The target was an ATP-dependent DNA ligase family profile domain-containing protein from Pseudomonadota, possibly represented here by a single domain.

Target sequence: MARKKPPVDNGFILFDILYQDGARTSNRKVPTAEIDSYDSEGSIRAFIEGQDRKIAEMSGNPRGPIKSITRSDV

Starting nanobody, numbered sequentially along the chain: QVQLVESGGGSVQAGGSLRLSCAASGVTFSLDVMGWFRQAPGKQREFVAAIDVDLGETYYADSVKGRFTITRDNAKNTMYLQMDSLKPEDTAVYYCNAIRKTDTGRFEHYWGQGTQVTVSS

A model of the two together, with the target as the first chain:
């Protein structure tokens, strides 16, 4: 049975991220095209982790492991 | 091949504003992140701000958050840094940086030549 998709906002969905070290980021954009309806949690996590690696490559501030991902309310 | 050219640097009194530009040319591939670094005399180069090219999400060093704003014009392949409420501590050479993730997963960095920003008391 297909999961109910999160609401769409301009071709992406917003998520709040809690990291295991206690850090938080809000309103993280995940394009709907990057969300696999058969593994939405896994695909969202992978996208956020990939984004974190890209930013850390420039900023020098790597993120630790993600503890939880929750959808930002619309 | 890829060339980044900064402009907009100059001298300003404390409390003033400047807007830096970074124009990218010779780009035959998609860039992933663009950003600004700065280096004051005798100090290590430090990160200032970044913008994700595709999503437009922005990231700032704590020292500039709330005072600096990074934006990008995709049509012109140009990135901007609006610097408000400038302090003498912001005096530095400002460098444009861009990165892309290659097909092998490595990151390539591209750097501009830098533009001087001087903030007087």
């Amino acid at each position: 049975m297909a999961r109910k998709k999160p609401p769409v906002d301009n071709g992406f969905i917003l998520f709040d991220i809690l990291y295991q070290d206690g850090a938080r980021t809000s309103n993280r954009k995940v394009p709907t095209a990057e969300i696999d309806s058969y593994d939405s949690e896994g695909s969202i996590r992978a996208f956020i982790e990939g984004q974190d690696r890209k930013i850390a490559e420039m900023s020098g501030n790597p993120r630790g492991p993600i503890k939880s991902i929750t959808r930002s309310d619309v | 091949q890829v060339q980044l050219v900064e402009s907009g640097g100059g001298s300003v009194q404390a409390g003033g504003s400047l807007r830096l530009s970074c124009a990218a040319s010779g780009v035959t591939f998609s860039l992933d992140v663009m950003g600004w670094f700065r280096q004051a005399p005798g100090k290590q180069r430090e990160f200032v701000a970044a913008i994700d090219v595709d999503l437009g999400e922005t990231y700032y060093a704590d020292s500039v958050k709330g005072r600096f704003t990074i934006t990008r014009d995709n049509a012109k392949n140009t990135m901007y840094l609006q610097m408000d409420s400038l302090k003498p501590e912001d005096t530095a050479v400002y460098y444009c940086n861009a990165i892309r993730k290659t097909d092998t997963g490595r990151f390539e960095h591209y750097w501009g030549q830098g533009t001087q920003v001087t903030v007087s008391s």

All structures were modeled rather than measured, so every effect on binding is a prediction.

Round 1 introduced D52->N in CDR2 and I99->L in CDR3. D52 had formed a hydrogen bond with target Q51 and a salt bridge with target K54, while I99 lay against target E57 and M58. Together, the substitutions pushed predicted binding upward, and both were carried forward. N52 kept the hydrogen bond without the salt bridge, and L99 touched the same residues as isoleucine had, so the contacts did not explain the gain.

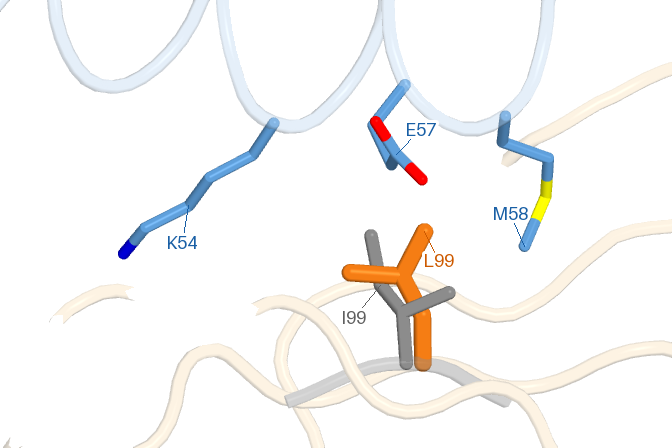
I99->L beside target K54, E57 and M58, with the old side chain in gray, the new one in orange and target residues in blue. The close-ups each come from a single predicted structure, whose polar contacts are dashed; the text counts only contacts that most of the models share.

Round 2 combined M34->W, E57->R, Y59->I and N97->L. M34 had grazed target M58, binder E57 had engaged target R28 and the K29 backbone, Y59 had rested on target I55, and N97 on target M58. With these changes, the predicted interaction was severely undermined. No reliable binding arrangement emerged. Tryptophan may have crowded the nanobody core, where position 34 usually points, but no single cause was isolated.

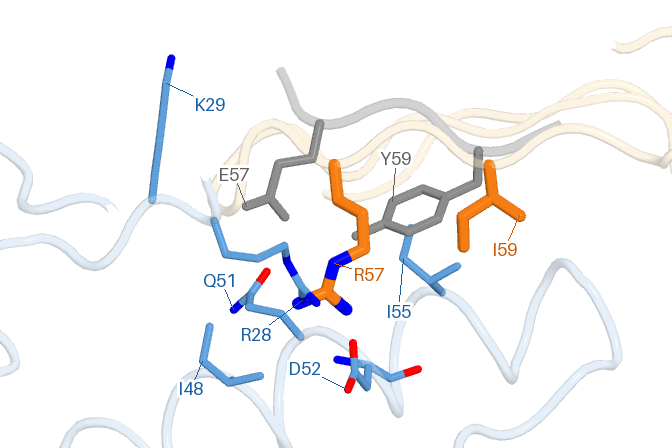
E57->R and Y59->I near target R28, K29 and I55, overlaid on the earlier pose.

Round 3 made V33->L in CDR1, Y59->V in CDR2 and K101->E in CDR3. V33 had touched target K54, I55 and M58, Y59 had touched target I55, and K101 had sat near the like charge of target R53. Set against the best design so far, this variant was a stronger predicted binder, and all three substitutions were kept. L33 contacted target K54 and M58, V59 still reached target I55, and E101 formed a salt bridge with target K54. Replacing repulsion with attraction beside this basic stretch of helix was a plausible contributor.

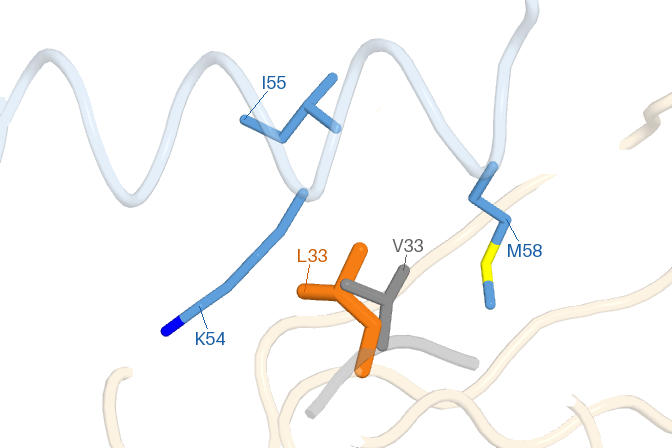
V33->L beside target K54, I55 and M58.

Round 4 tested E57->Y and A98->Y. Binder E57 had hydrogen-bonded to the backbone of target K29, and A98 had only brushed target M58. Modeled engagement of the target waned. Y57 lay against target R28 and I55, while Y98 found no lasting partner. Binder D32 lost its salt bridge to target K54 and N52 its hydrogen bond to target Q51, suggesting that the added surface contact did not make up for the lost polar bonds.

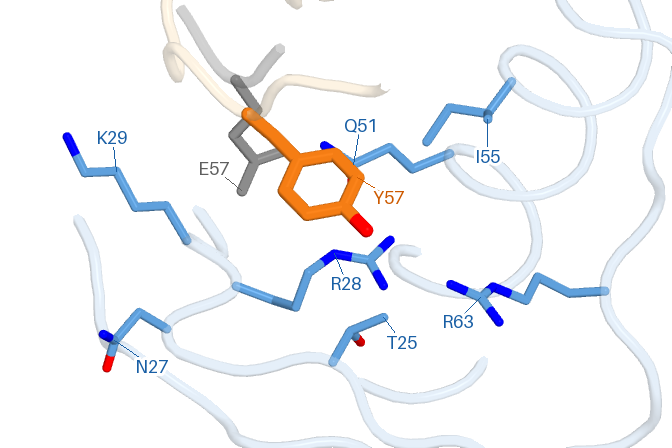
E57->Y near target R28, K29 and I55.

Round 5 comprised D32->N, A50->S and E57->Q. D32 had been salt-bridged to target K54, A50 had sat against target M58, and binder E57 had bonded to the target K29 backbone. Relative to the best design so far, these substitutions greatly weakened the predicted association. The binder shifted, N32 and S50 held no consistent contact, and Q57 merely skimmed target N10. Neutralizing the partner of a lysine and placing a hydroxyl beside methionine may both have been costly.

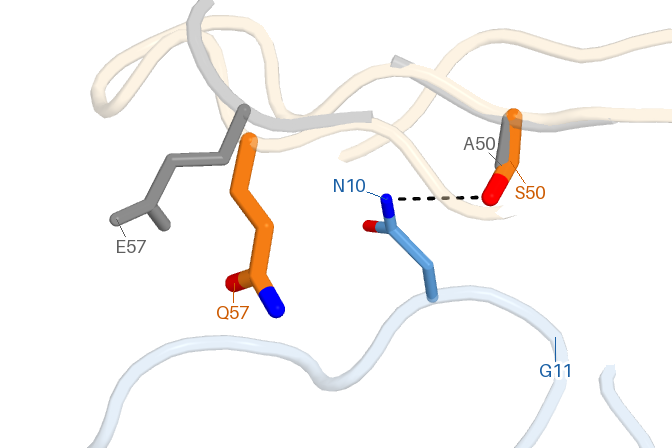
E57->Q and A50->S with target N10 and G11, the earlier binder overlaid on the new pose.

Round 6 paired D32->G with L99->P. Both original residues had touched target K54, with L99 also reaching target E57. According to the prediction, the pair made the binder much worse at holding the target. The complex could not be modeled with confidence. Glycine removed the carboxylate facing the lysine, and proline may have distorted the base of CDR3.

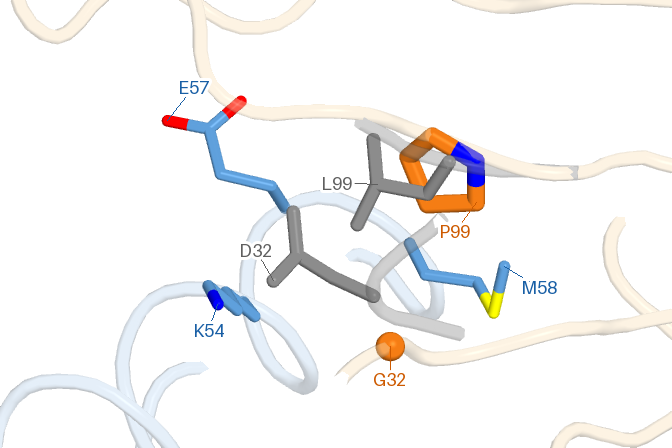
L99->P and D32->G near target K54, E57 and M58.

Round 7 restored four starting residues through L33->V, N52->D, L99->I and E101->K. L33 had contacted target K54 and M58, N52 target Q51, L99 target K54 and E57, and E101 target K54. The reversions pushed predicted binding downward. V33 regained target I55 and D52 its salt bridge to target K54, but I99 touched only target E57 and K101 lacked a steady partner. Backbone hydrogen bonds from CDR2 to target K29 also disappeared. Since V59 remained, it was unlikely to account for the earlier gains by itself.

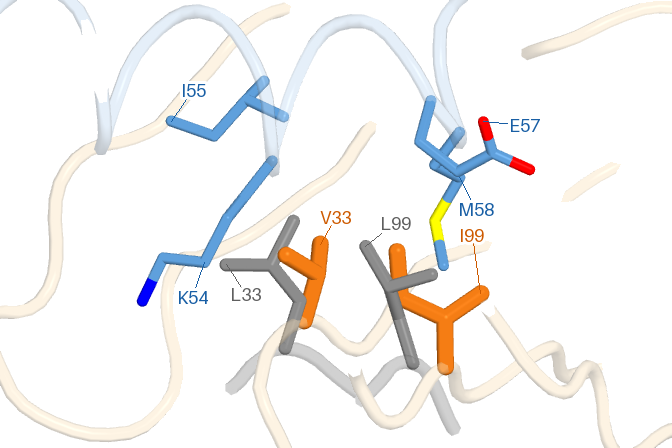
L33->V and L99->I beside target K54, I55, E57 and M58.

Round 8 introduced L33->I, G35->S, A50->Q and F107->V. L33, A50 and, marginally, G35 had surrounded target M58, while F107 in CDR3 had spanned target R53, K54 and E57. As a result of these substitutions, the modeled interaction was badly undermined. The variant had no dependable placement on the target. Larger polar residues may have intruded on the space for the methionine, and valine probably covered less of the helix than phenylalanine.

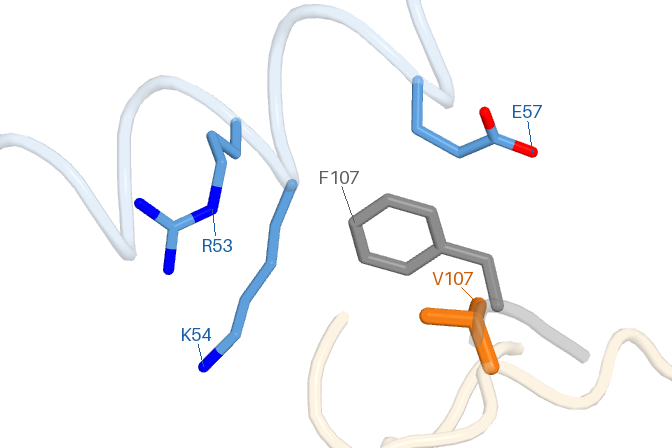
F107->V near target R53, K54 and E57, overlaid on the earlier pose.

Round 9 made L99->V and F107->I. Both original side chains had rested on target K54 and E57, and F107 also on target R53. Compared with the best design so far, the variant was a far weaker predicted binder. Its position on the target was unresolved. Both replacements were hydrophobic but smaller and branched near the backbone, so reach and shape appeared to matter as well as hydrophobicity.

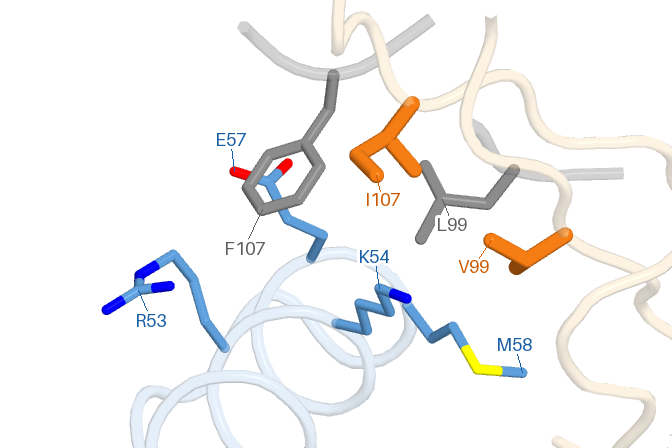
F107->I and L99->V near target R53, K54, E57 and M58.

Round 10 tested M34->P and L55->F. M34 had been at the fringe of target M58, while L55 in CDR2 had touched target K29, P31 and F47 and formed a backbone hydrogen bond to that K29. Predicted engagement waned sharply. F55 added target F12 and Q51 to its neighbors but lost the hydrogen bond, and binder D32 and A50 parted from target K54 and M58, respectively. Either the proline or the bulkier ring could have disturbed these central contacts.

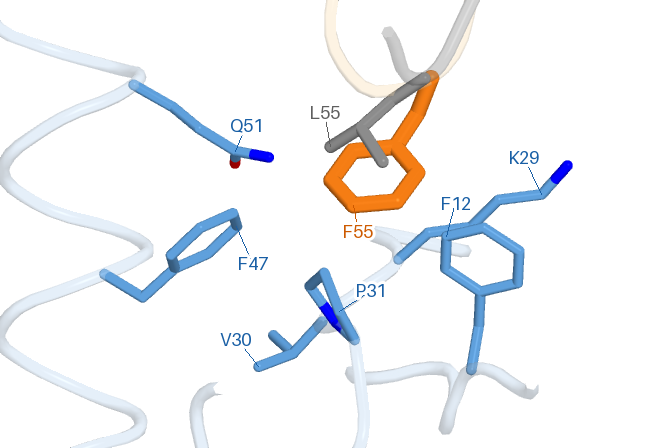
L55->F among target F12, K29, P31, F47 and Q51.

Round 11 combined A50->V, E57->Q, A98->D and H109->Y. A50 and, faintly, A98 had touched target M58, binder E57 had bonded to the target K29 backbone, and H109 had hydrogen-bonded to target E57. These substitutions left the predicted association much weaker than in the best design so far. V50 reached target I55 and M58, Q57 met target R28 and I55, Y109 bonded to both side chain and backbone of target E57, and D98 had no stable contact. However, D32 lost its close contact with target K54 and N52 its bond to target Q51, so the larger residues may have displaced the binder slightly.

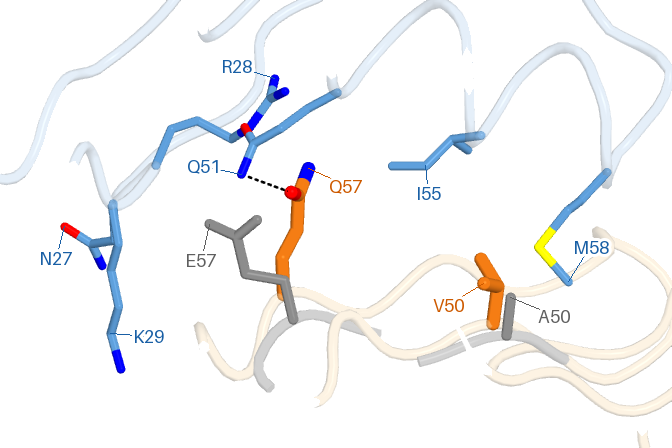
E57->Q and A50->V near target R28, K29, I55 and M58.

Round 12 comprised D32->E, L55->Y, E57->W and F107->Q. D32 had paired with target K54, L55 and binder E57 had both bonded to target K29, and F107 had covered target R53, K54 and E57. According to the model, the changes made the binder far worse at holding the target. No convincing complex was obtained. Although E32 preserved the charge, two large aromatics in CDR2 and the loss of the CDR3 ring may have spoiled the fit.

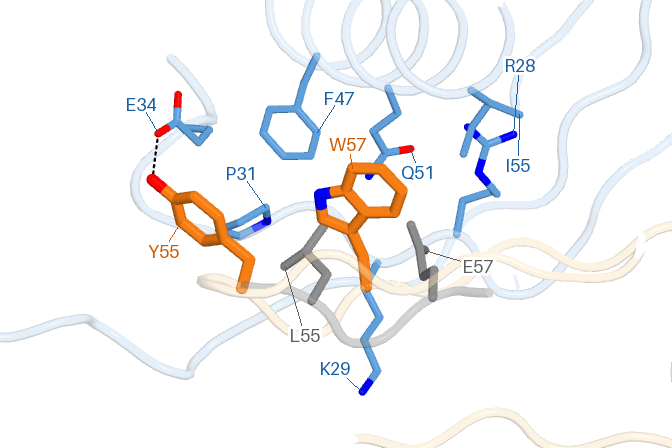
L55->Y and E57->W near target R28, K29, P31 and F47.

Round 13 paired L99->I with F107->Y. L99 had contacted target K54 and E57, as had F107, which also touched target R53. These two substitutions pushed predicted binding steeply downward. I99 traded target K54 for M58, and Y107 lost target R53. Such modest contact changes did not explain the size of the drop, particularly as the starting design had also carried I99.

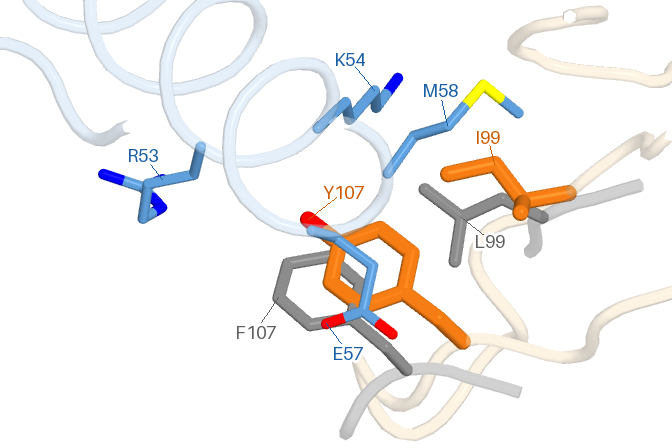
F107->Y and L99->I beside target R53, K54, E57 and M58.

Round 14 introduced F29->S, S30->I, E57->R and V59->Y. F29 and S30 in CDR1 had made no sustained target contact, binder E57 had bonded to the target K29 backbone, and V59 had touched target I55. Owing to these substitutions, the predicted interaction was reinforced, and all four were carried forward. S29 and I30 stayed off the interface, and Y59 again rested on target I55. R57 hydrogen-bonded to the backbone of target S26 and lay along target R28 despite their like charges. Arginines can stack, which may have helped, although the gain could not be assigned to one change. The loss in round 2 had evidently not been an inevitable effect of R57.

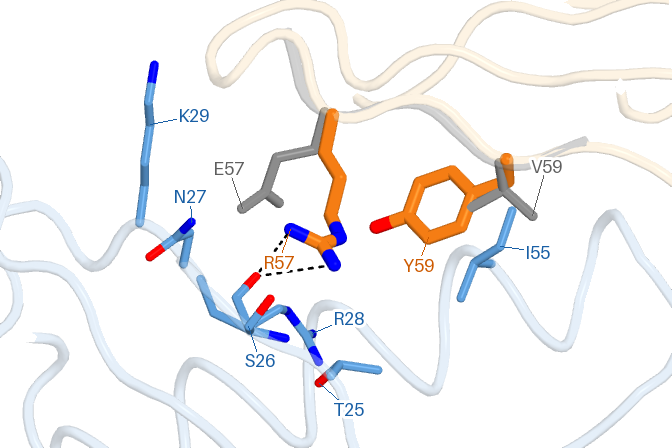
E57->R and V59->Y near target S26, R28, K29 and I55.

Round 15 made A50->G, R57->T, N97->S and F107->W. A50 and N97 had flanked target M58, R57 had engaged target S26 and R28, and F107 had lain across target R53, K54 and E57. Set against the best design so far, the variant was predicted to bind far more weakly. It adopted a different pose, with W107 against target Q51 and I55 and forming a backbone hydrogen bond with target K54. S97 still touched target M58, G50 scarcely did, and T57 had no regular partner. Smaller side chains around the methionine and a larger ring may have favored this rearrangement.

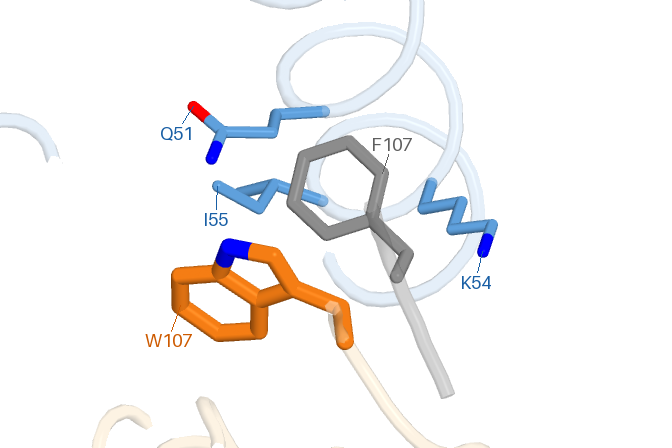
F107->W near target Q51, K54 and I55, the earlier binder overlaid on the new pose.

Round 16 tested D32->Y and M34->I. D32 had formed its salt bridge with target K54, and M34 had only just reached target M58. Computed engagement of the target fell away steeply. The model offered no trustworthy arrangement of the two proteins. Loss of the short acidic side chain was a likely factor, although isoleucine could also have altered the support beneath CDR1.

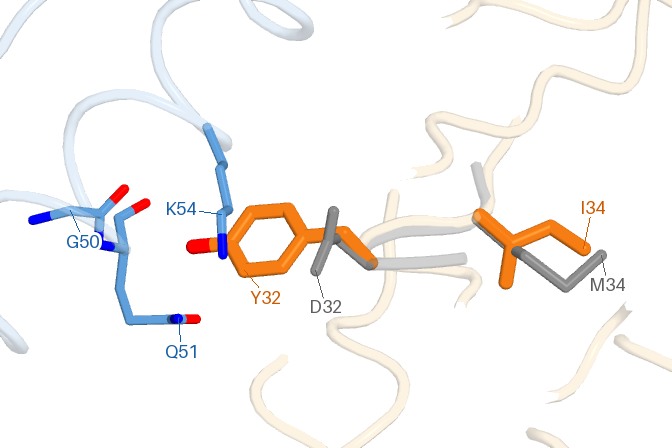
D32->Y and M34->I near target G50, Q51 and K54, overlaid on the earlier pose.

Round 17 combined Y59->L, L99->F and F107->Y. Y59 had touched target I55, L99 target K54, E57 and M58, and F107 target R53, K54 and E57. Relative to the best design so far, the substitutions substantially weakened the modeled association. The binder moved, L59 and Y107 lost steady contact, and F99 retained only target M58. The hydrogen bonds from binder N52 and R57 were also lost. Added bulk at positions 99 and 107 may have kept CDR3 from settling on the helix.

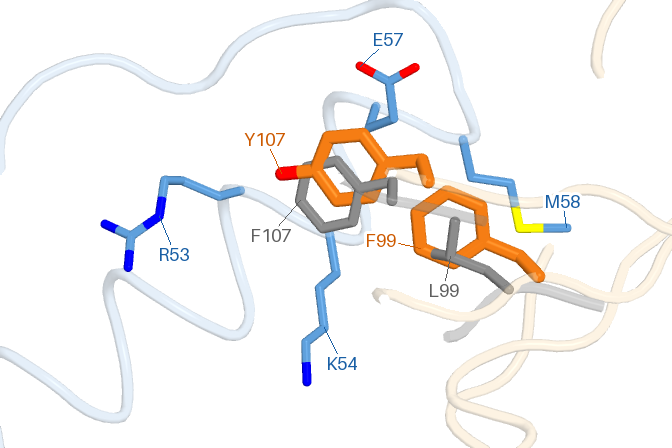
F107->Y and L99->F near target R53, K54, E57 and M58.

Round 18 comprised D32->V, L55->F, R57->S and L99->D. D32 had paired with target K54, L55 had touched target F12 and F47, R57 had engaged target S26 and R28, and L99 had contacted target K54, E57 and M58. The prediction had this set making the binder much worse at holding the target. The binding mode was left undetermined. Valine could not form the salt bridge, and D99 would probably have placed an unfavorable charge beside target E57 and M58.

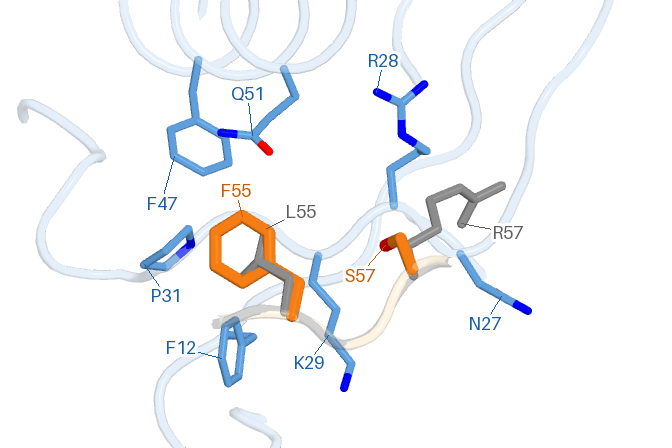
L55->F and R57->S near target F12, R28, K29 and F47, overlaid on the earlier pose.

Round 19 introduced L31->I, N52->D, R57->E and R100->H. L31 and R100 had lacked persistent target contacts, N52 had hydrogen-bonded to target Q51, and R57 had engaged target S26 and R28. The substitutions pushed predicted binding downward. Binder E57 bonded to target Q51 and the K29 backbone, D52 only grazed target Q51, and I31 and H100 remained without partners. Binder E101 lost its salt bridge to target K54, which may have outweighed the new bonds.

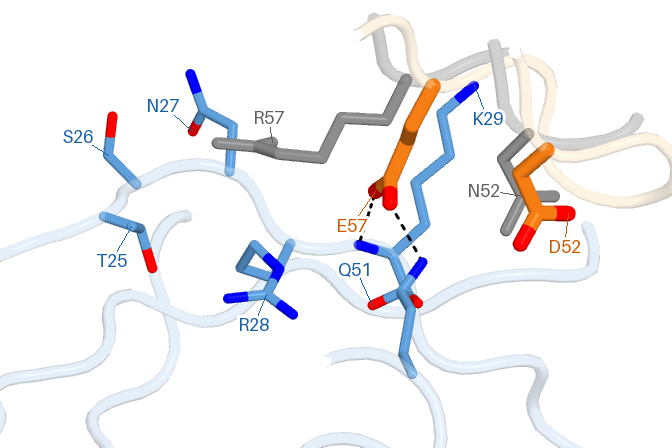
R57->E and N52->D near target S26, R28, K29 and Q51.

The best design overall came from round 14 and was predicted to bind far better than the start, with a confidently modeled interface. It carried F29->S, S30->I, V33->L, D52->N, E57->R, I99->L and K101->E, with Y59 restored.

Final sequence: QVQLVESGGGSVQAGGSLRLSCAASGVTSILDLMGWFRQAPGKQREFVAAINVDLGRTYYADSVKGRFTITRDNAKNTMYLQMDSLKPEDTAVYYCNALRETDTGRFEHYWGQGTQVTVSS

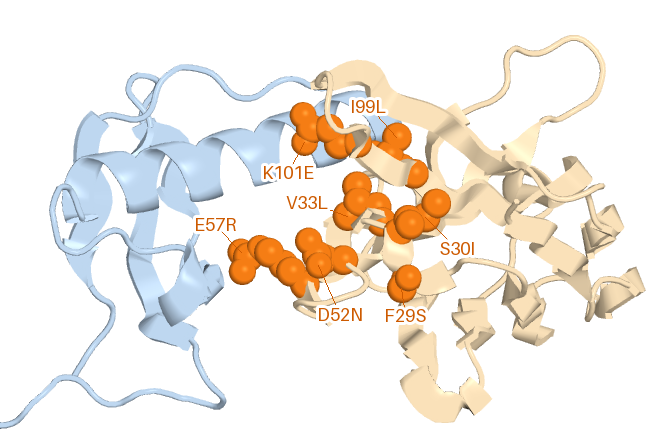
The final complex, with the target in pale blue, the binder in pale orange and side chains that differ from the start as orange spheres.

The predictions favored a binder that gripped the target helix from Q51 to S59, although every round changed several residues, so preferences at single positions remained inferences. Target M58 was best accommodated by a mostly nonpolar pocket of binder L33, framework F37 and F47, small A50, N97 and L99. The basic target residues favored acidic partners, with binder D32 and E101 pairing with K54, and E101 also with R53. Binder F107 covered target R53, K54 and E57, while H109 hydrogen-bonded to target E57. In CDR2, the favored arrangement had neutral N52 bonded to target Q51, aliphatic L55 against target F12 and F47, long R57 reaching target S26 and R28, and a hydrophobic residue at position 59, finally tyrosine, on target I55.

The predictions argued against a positive charge at binder position 101, aromatics at position 55, and anything but leucine or, less favorably, isoleucine at position 99. Every variant that replaced binder D32, M34, A50, N97 or F107 was predicted to bind far worse, even when the replacement was conservative. Extra contacts were generally not favored when they came at the expense of those with target K54 and Q51.